# A nanobody against (S)-hydroxynitrile lyase

The target, (S)-hydroxynitrile lyase: MSTEKLIDRKHYVLVHGACHGAWCWYKVKPLLESSGHLVTVLDLAACGTNLKKIEDVNTISEYSEPLLQLMATIPPNEKVILVGHSLGGLNIALAMEQFPEKVAVGVFLTAFVPDTEHDTSYVMEKNLELAKTLLRPGSLFMEDLTQQKSLFSKQGYGSVPSAFIVCNDDLAIPLKFQHWMIQNAGINDVFEIKGADHMAMLCKPQELCDFLNQLAMKS

The starting nanobody: QVQLVESGGGLVQAGGSLRLSCAASGSTLSIYFVGWYRQAPGKQRDFLAVILTNGFTIYADSVKGRFTISRDNAKNTAYLQMNSLKVEDTAVYYCAAENPNEIGDDYWGQGTQVTVSS

The predicted pose of the binder on its target:
């Protein structure tokens, strides 16, 4: 009887967008696990079951603290695939900046994608009204982002491979804005889900997982 | 204001090819994203392909490998080469000049009919 080793087990870390929590991945997590992958989901600060109070979350770093703490625990010889949805793009970008050696690829699922050439808030300011509607009420970290100059460096965040998954029916982050962010950040690994709205992990979970598995084969 | 005129549509048998053109006037096409879309009767308009201002191209999965978008800035014209056409490709095809710097500053052609017969 021949024994085949599990050769390409990957570790996915799935990061929710504004007003959501780890719950939003409930269809995707088991699909990726059934392909043999390790999947971690989490609640960002003051989201889902996280007990941090919203008034205590004033910076993007504080908002991202659960992700950054998780990243710190990853052994130095291991890499993860980070997936950020919507506003969660900023959170994974910060993790890529602080732990570039622990990230195989950052995957932006219809997500905000910062660049390394402009002020931290530049991408959010291109669609400021949308950015404001996606933030939690009472949070001040949007003001923090407008005052930050250089959170995302070429040597940190910019050194990590990135991919973008386009949701072509997304009414919250319109297709033209997704294309603009892809060009602005210089992302060349681009996948498109026909018929996906803003919540592709809910409406098109198998198609999303198919692309995530394709990315795992490359990394 | 940019005006767009599509041409090159028509009747073609399944497995055949067509090349659509999107000629621009009134402004230079090079400052826009140029997209191709299609709409079958009673359906929503579907995204097919876009060419960005830096030349990068993005395709919908349903047409990847069969369709090729390109642009000739000297002729102020964009193209959609459509190969291996299927009956389900039957639709009105539109090009759009999408201003990446201004939300809501998009221009559309009148459309050209493509009919694929079995």
């Amino acid at each position: 009887m021949s024994t085949e080793k599990l050769i390409d087990r990957k570790h996915y870390v799935l990061v929710h967008g504004a007003c959501h929590g780890a719950w939003c991945w409930y269809k995707v997590k088991p699909l990726l696990e059934s392909s043999g992958h390790l999947v971690t989901v989490l609640d960002l600060a003051a989201c889902g079951t996280n007990l941090k109070k919203i008034e205590d979350v004033n910076t993007i770093s504080e908002y991202s603290e659960p992700l950054l703490q998780l990243m710190a625990t990853i052994p130095p010889n291991e890499k993860v695939i980070l997936v950020g949805h919507s506003l969660g793009g900023l959170n994974i970008a910060l993790a890529m900046e602080q732990f570039p050696e622990k990230v195989a690829v950052g995957v932006f699922l219809t997500a905000f994608v910062p660049d390394t050439e402009h002020d931290t808030s530049y991408v959010m300011e291109k669609n400021l009204e949308l950015a404001k509607t996606l933030l939690r009420p009472g949070s001040l970290f949007m003001e923090d982002l407008t005052q930050q100059k250089s959170l995302f460096s070429k040597q940190g965040y910019g050194s990590v491979p990135s991919a973008f998954i386009v949701c072509n029916d997304d009414l919250a982050i319109p297709l033209k804005f997704q294309h603009w962010m892809i060009q602005n950040a210089g992302i060349n690994d681009v996948f498109e889900i026909k018929g996906a709205d803003h919540m592709a992990m809910l409406c098109k979970p198998q198609e999303l997982c198919d692309f995530l598995n394709q990315l795992a084969m490359k990394s | 204001q940019v005006q767009l005129v599509e041409s090159g549509g028509g009747l073609v048998q399944a497995g055949g090819s067509l090349r659509l053109s999107c000629a621009a006037s009134g402004s230079t096409l090079s400052i826009y994203f140029v997209g191709w879309y299609r709409q079958a009767p009673g359906k929503q308009r579907d995204f097919l392909a876009v060419i960005l201002t830096n030349g990068f191209t993005i395709y919908a999965d349903s047409v990847k490998g069969r369709f090729t978008i390109s642009r000739d800035n000297a002729k102020n014209t964009a193209y959609l080469q459509m190969n291996s056409l299927k009956v389900e490709d039957t639709a009105v095809y539109y090009c759009a000049a999408e201003n990446p710097n201004e939300i809501g500053d998009d221009y559309w052609g009148q459309g050209t009919q493509v009919t694929v017969s079995s």

The site centres on a target helix bearing Lys176, His179, Trp180 and Gln183. The nanobody's CDR1 and CDR2 loops lie against it, CDR3 reaches Lys176, and the framework adds contacts alongside.

All structures and changes in binding here come from computation, not experiment. Numbering runs sequentially along each chain, without an antibody scheme. Each trial makes swaps in the parent sequence, meaning the best nanobody so far, which stays in place unless a variant outscores it.

## CDR3 and the CDR2 contacts with Gln183

Trial 1. What does Ile103→Tyr do in CDR3?

Prediction: Computed binding holds about level. Ile103 has no steady partner, and the larger tyrosine only grazes target Lys126. Binder Glu102 gains a hydrogen bond to target Asn127, with no evident benefit. Isoleucine stays.

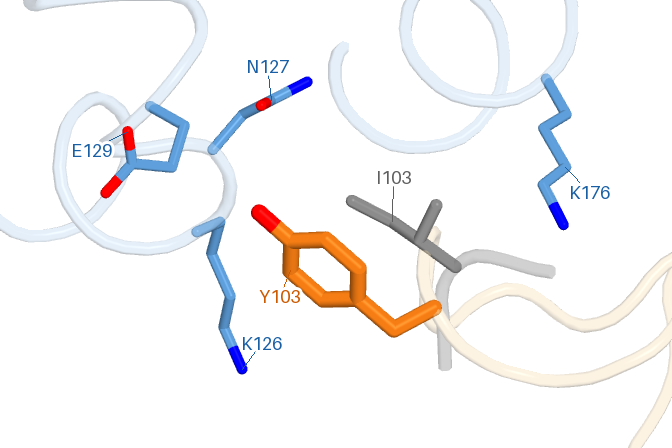
Ile103→Tyr near target Lys126, Asn127, Glu129 and Lys176, with the old side chain gray, the new one orange and target residues blue. In every panel, a dashed line is a polar contact in that particular model; the text goes by what most predictions agree on, which may be fewer bonds.

Trial 2. What about Leu52→Thr in CDR2, with Asp105→Glu and Asp106→Phe in CDR3?

Prediction: The variant scores far below the parent sequence. Leu52 rests against target Gln183, Asp106 forms a salt bridge with target Lys176, and Asp105 has no steady contact. The variant cannot be placed reliably, so its contacts are unknown. Lost packing and a lost charge pair are both plausible causes.

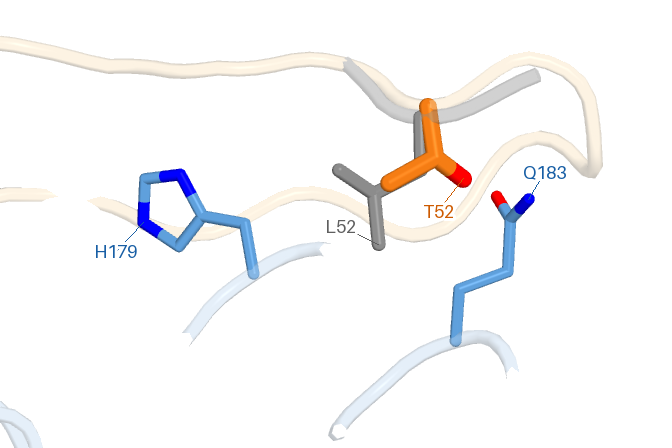
Leu52→Thr near target His179 and Gln183, with the variant laid onto the earlier pose.

Trial 3. How does Thr53→Tyr fare in CDR2?

Prediction: Computed binding goes down sharply. Thr53 hydrogen-bonds to target Gln183 through both backbone and side chain. No dependable complex emerges with tyrosine, whose hydroxyl probably lies too far out to replace threonine's.

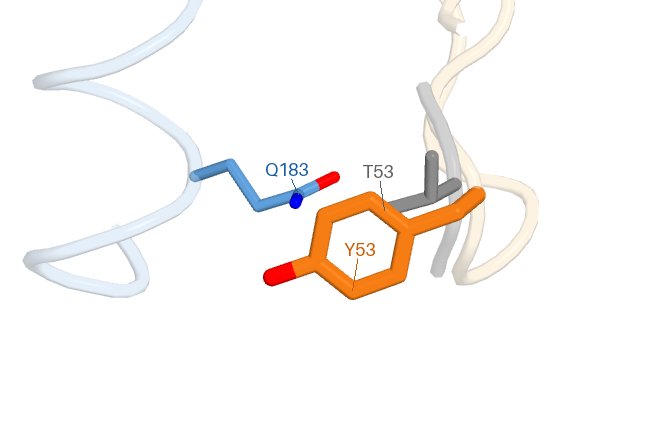
Thr53→Tyr beside target Gln183, with the variant superimposed on the earlier pose.

Trial 4. What follows from Asn99→Asp and Ile103→Leu in CDR3?

Prediction: Computed binding goes up, and both swaps enter the parent sequence. Leu103 settles against target Asn127, where isoleucine has no steady contact. Asp99 only brushes target Lys176, giving up asparagine's backbone hydrogen bond, although its negative charge may suit the lysine. Either swap could be responsible.

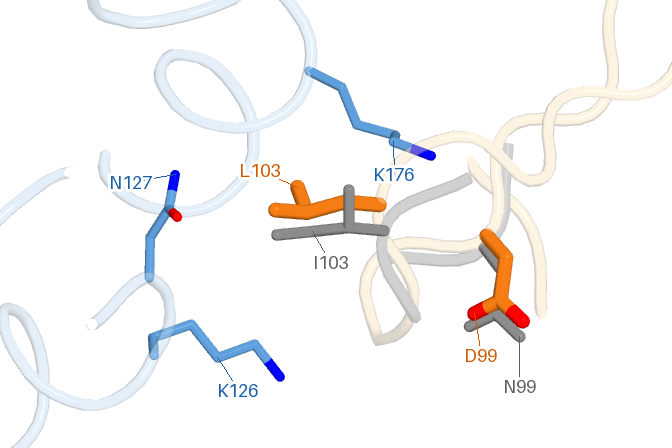
Asn99→Asp and Ile103→Leu with target Lys126, Asn127 and Lys176.

## Along CDR2 and across to CDR3

Trial 5. What does Thr57→Pro do in CDR2?

Prediction: This variant scores above the parent sequence and replaces it. Neither residue touches the target steadily, so direct contacts do not explain the gain. Proline restricts the backbone and may steady its neighbours Phe56 and Ile58, which do meet the target.

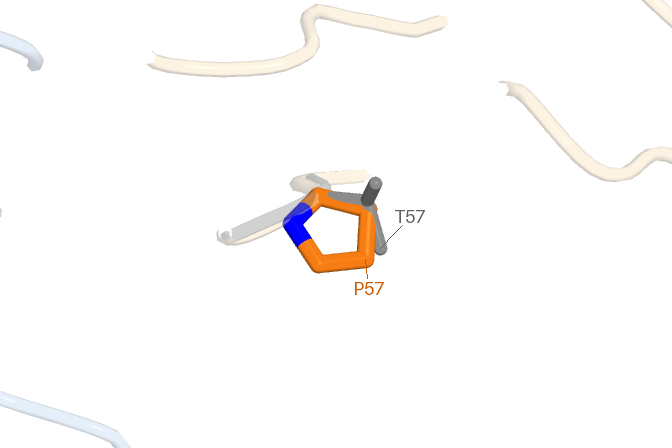
Thr57→Pro, with no target residue close enough to draw.

Trial 6. How do Asn54→Asp, Asp99→Glu and Leu103→Arg fare together?

Prediction: Computed binding goes far down. In the parent sequence, Asn54 lies against target Gln183 and bonds to it through the backbone, Asp99 now makes a backbone hydrogen bond to target Lys176, and Leu103 meets target Asn127. The variant has no trustworthy placement. New charges at 54 and 103, or the longer acid at 99, could disturb these contacts.

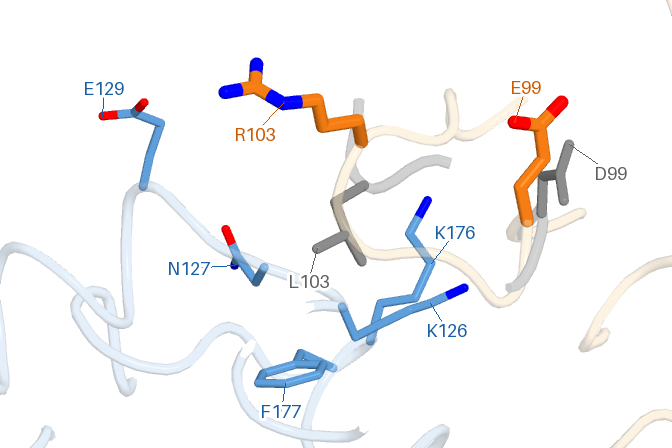
Leu103→Arg and Asp99→Glu near target Asn127, Lys176 and Phe177, with the variant laid onto the earlier pose.

Trial 7. What if Phe56→Tyr accompanies Asp99→Glu?

Prediction: The pair scores far below the parent sequence. Phe56 lies against target Asn188 and Val190, and Asp99 bonds to target Lys176, but the variant's arrangement is uncertain. Glu99 appears in this large loss and the previous one, which makes it suspect without clearing tyrosine's added hydroxyl.

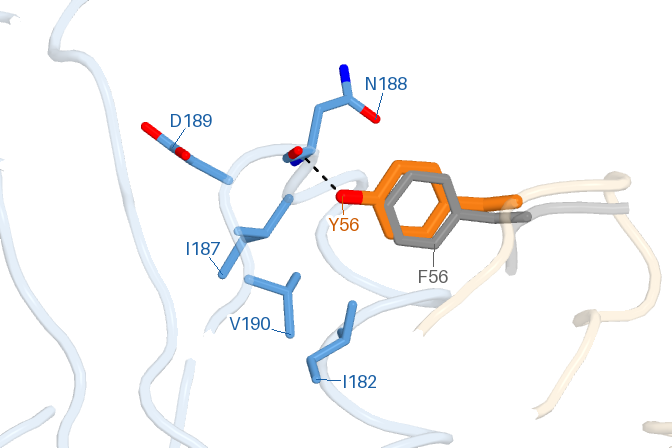
Phe56→Tyr among target Ile182, Ile187, Asn188, Asp189 and Val190.

## The helix from Lys176 to Gln183

Trial 8. What comes of Glu102→Asp, Gly104→Asp and Asp105→Leu in CDR3?

Prediction: Computed binding goes up, and all three swaps are carried forward. Position 102 keeps its backbone hydrogen bond to target Lys176, position 104 loses its own, and Leu105 gains one. Binder Leu103 also comes to rest against that lysine. The loop seems to fit around Lys176 differently, though no single swap can take the credit.

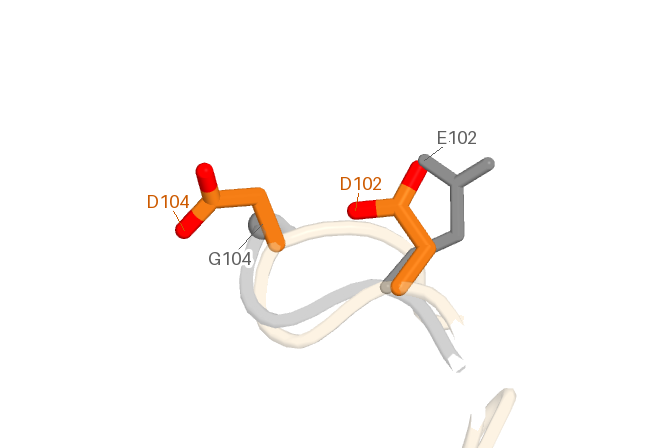
Glu102→Asp and Gly104→Asp, with no target residue near enough to show.

Trial 9. What is the effect of Leu52→Glu?

Prediction: Computed binding goes down steeply. Leucine lies against target Gln183, while the glutamate variant finds no reliable position. Burying a charge where a nonpolar side chain fits is probably costly, because the charge must shed its water.

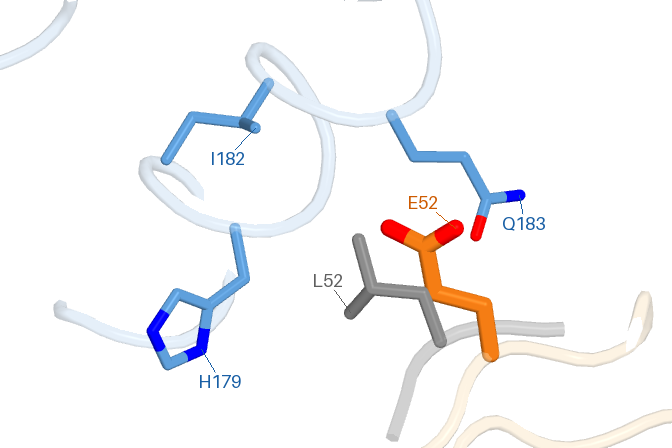
Leu52→Glu beside target His179, Ile182 and Gln183.

Trial 10. And Asp106→Ala?

Prediction: Alanine scores far below the parent sequence. The salt bridge to target Lys176 gives way to a faint touch, and binder Asp99 loses its backbone bond to that lysine. A new backbone hydrogen bond from binder Pro100 to target Trp180 does not compensate. The charge pair appears to anchor CDR3.

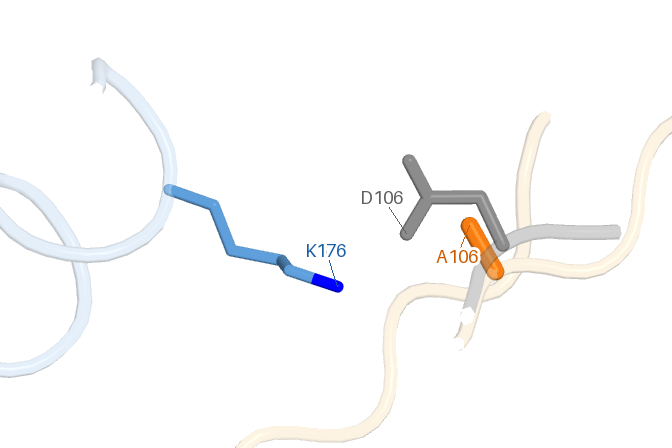
Asp106→Ala beside target Lys176.

Trial 11. What does Phe33→Lys do in CDR1?

Prediction: Computed binding goes down by a wide margin. Phe33 nestles against target His179, Trp180 and Gln183. With lysine, the nanobody sits differently: Lys33 touches target Gln98, hydrogen-bonds to its backbone, and forms a salt bridge with target Glu101. These contacts apparently cannot replace the ring's fit against the helix.

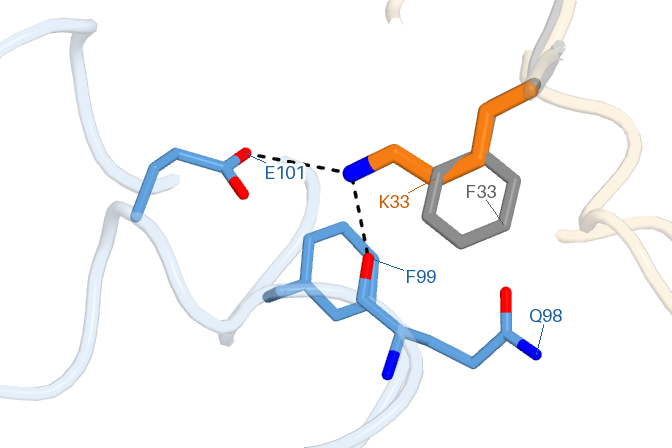
Phe33→Lys with target Gln98, Phe99 and Glu101, the old binder laid onto the new pose.

## The flanks near Val190 and Asn127

Trial 12. How do Phe56→Thr and Leu103→Asn fare?

Prediction: Together they score far below the parent sequence. Thr56 loses the ring's contacts with target Asn188 and Val190. Leu103 fits against target Asn127, Lys176 and Phe177, with a backbone bond to the lysine, whereas asparagine only skims them. Binder Asp61 also loses its backbone bond to target Glu192. Both flanks lose contact, so the blame cannot be assigned.

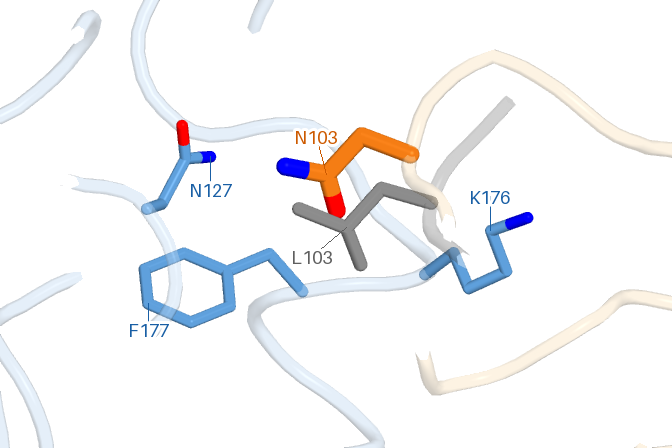
Leu103→Asn with target Asn127, Lys176 and Phe177.

Trial 13. What about Phe56→Trp, Tyr59→Phe and Leu103→Ile?

Prediction: Computed binding goes down. Trp56 meets target Gly186 instead of Asn188 and Val190, while position 59 still just grazes target Glu192. Ile103 keeps the backbone bond and the contact with target Phe177, but trades packing against Asn127 and Lys176 for Pro174. The swaps are all hydrophobic, which suggests that shape matters too.

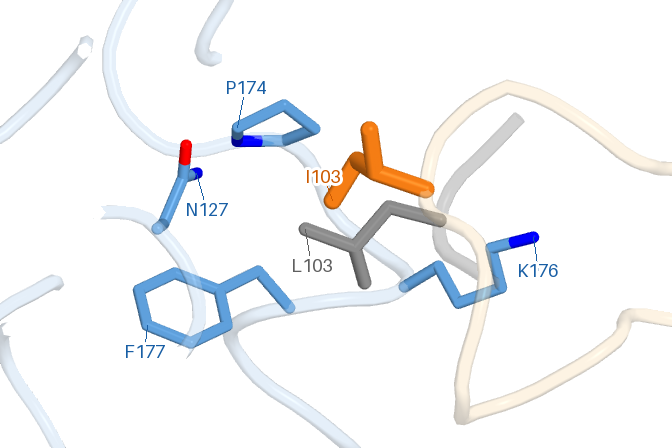
Leu103→Ile with target Asn127, Pro174, Lys176 and Phe177.

Trial 14. What follows from Leu103→Val and Leu105→Ile?

Prediction: The variant scores below the parent sequence. Ile105 keeps its backbone bond to target Lys176, but the shorter Val103 hardly reaches target Asn127 and Lys176 and loses Phe177. That points to position 103, although the swaps are not separated.

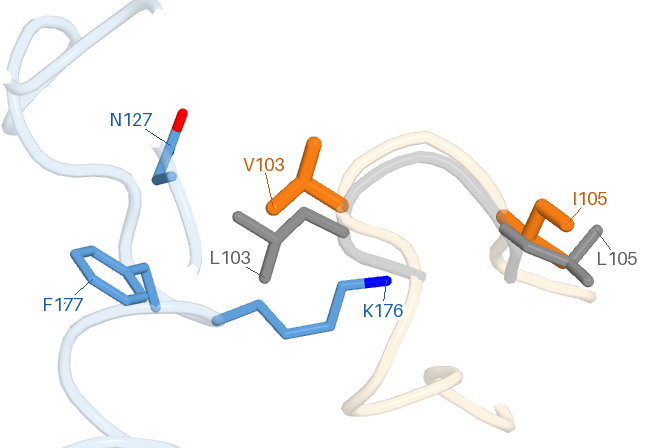
Leu103→Val and Leu105→Ile with target Asn127, Lys176 and Phe177.

Trial 15. What does Phe56→Gln do?

Prediction: Computed binding is essentially unchanged, and phenylalanine stays. Glutamine exchanges packing against target Asn188 and Val190 for a hydrogen bond to the backbone of target Ile187. Binder Arg38 also comes near the like-charged target Lys194. Gains and costs may cancel, so a ring at 56 seems dispensable.

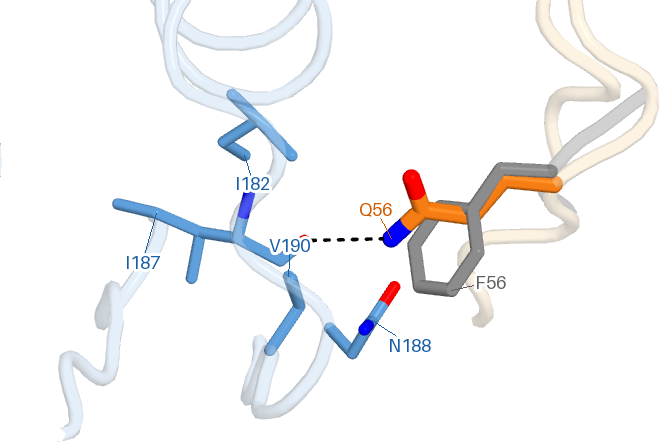
Phe56→Gln among target Ile182, Ile187, Asn188 and Val190.

## The whole interface

The best design comes from trial 8 and scores far above the start in computed binding. It carries Thr57→Pro, Asn99→Asp, Glu102→Asp, Ile103→Leu, Gly104→Asp and Asp105→Leu, and its interface is modelled with confidence.

Its sequence: QVQLVESGGGLVQAGGSLRLSCAASGSTLSIYFVGWYRQAPGKQRDFLAVILTNGFPIYADSVKGRFTISRDNAKNTAYLQMNSLKVEDTAVYYCAAEDPNDLDLDYWGQGTQVTVSS

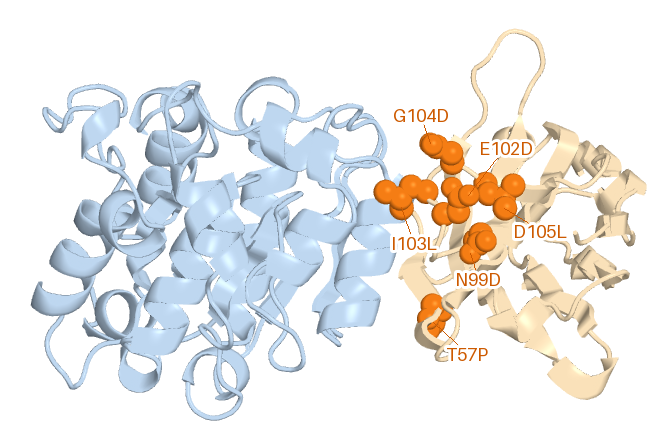
The final complex, with the target pale blue, the binder pale orange and side chains that differ from the start as orange spheres.

What does this target want from a binder? The predictions favor a CDR3 that surrounds target Lys176 with backbone hydrogen bonds and offers it a salt bridge from Asp106. They also favor Leu103 against target Asn127, Lys176 and Phe177, along with Leu105 and aspartates at 99, 102 and 104, though that evidence comes from combined swaps.

Around target His179 and Gln183, they favor aromatic Phe33, nonpolar Leu52 and small, hydrogen-bonding Thr53. Pro57 helps without steady contact, and position 56 accepts either phenylalanine's packing or glutamine's hydrogen bond. The predictions argue against charge at 33 or 52, a bulky ring at 53 and removing the acid at 106, and more tentatively against glutamate at 99 or a shorter or polar replacement for Leu103.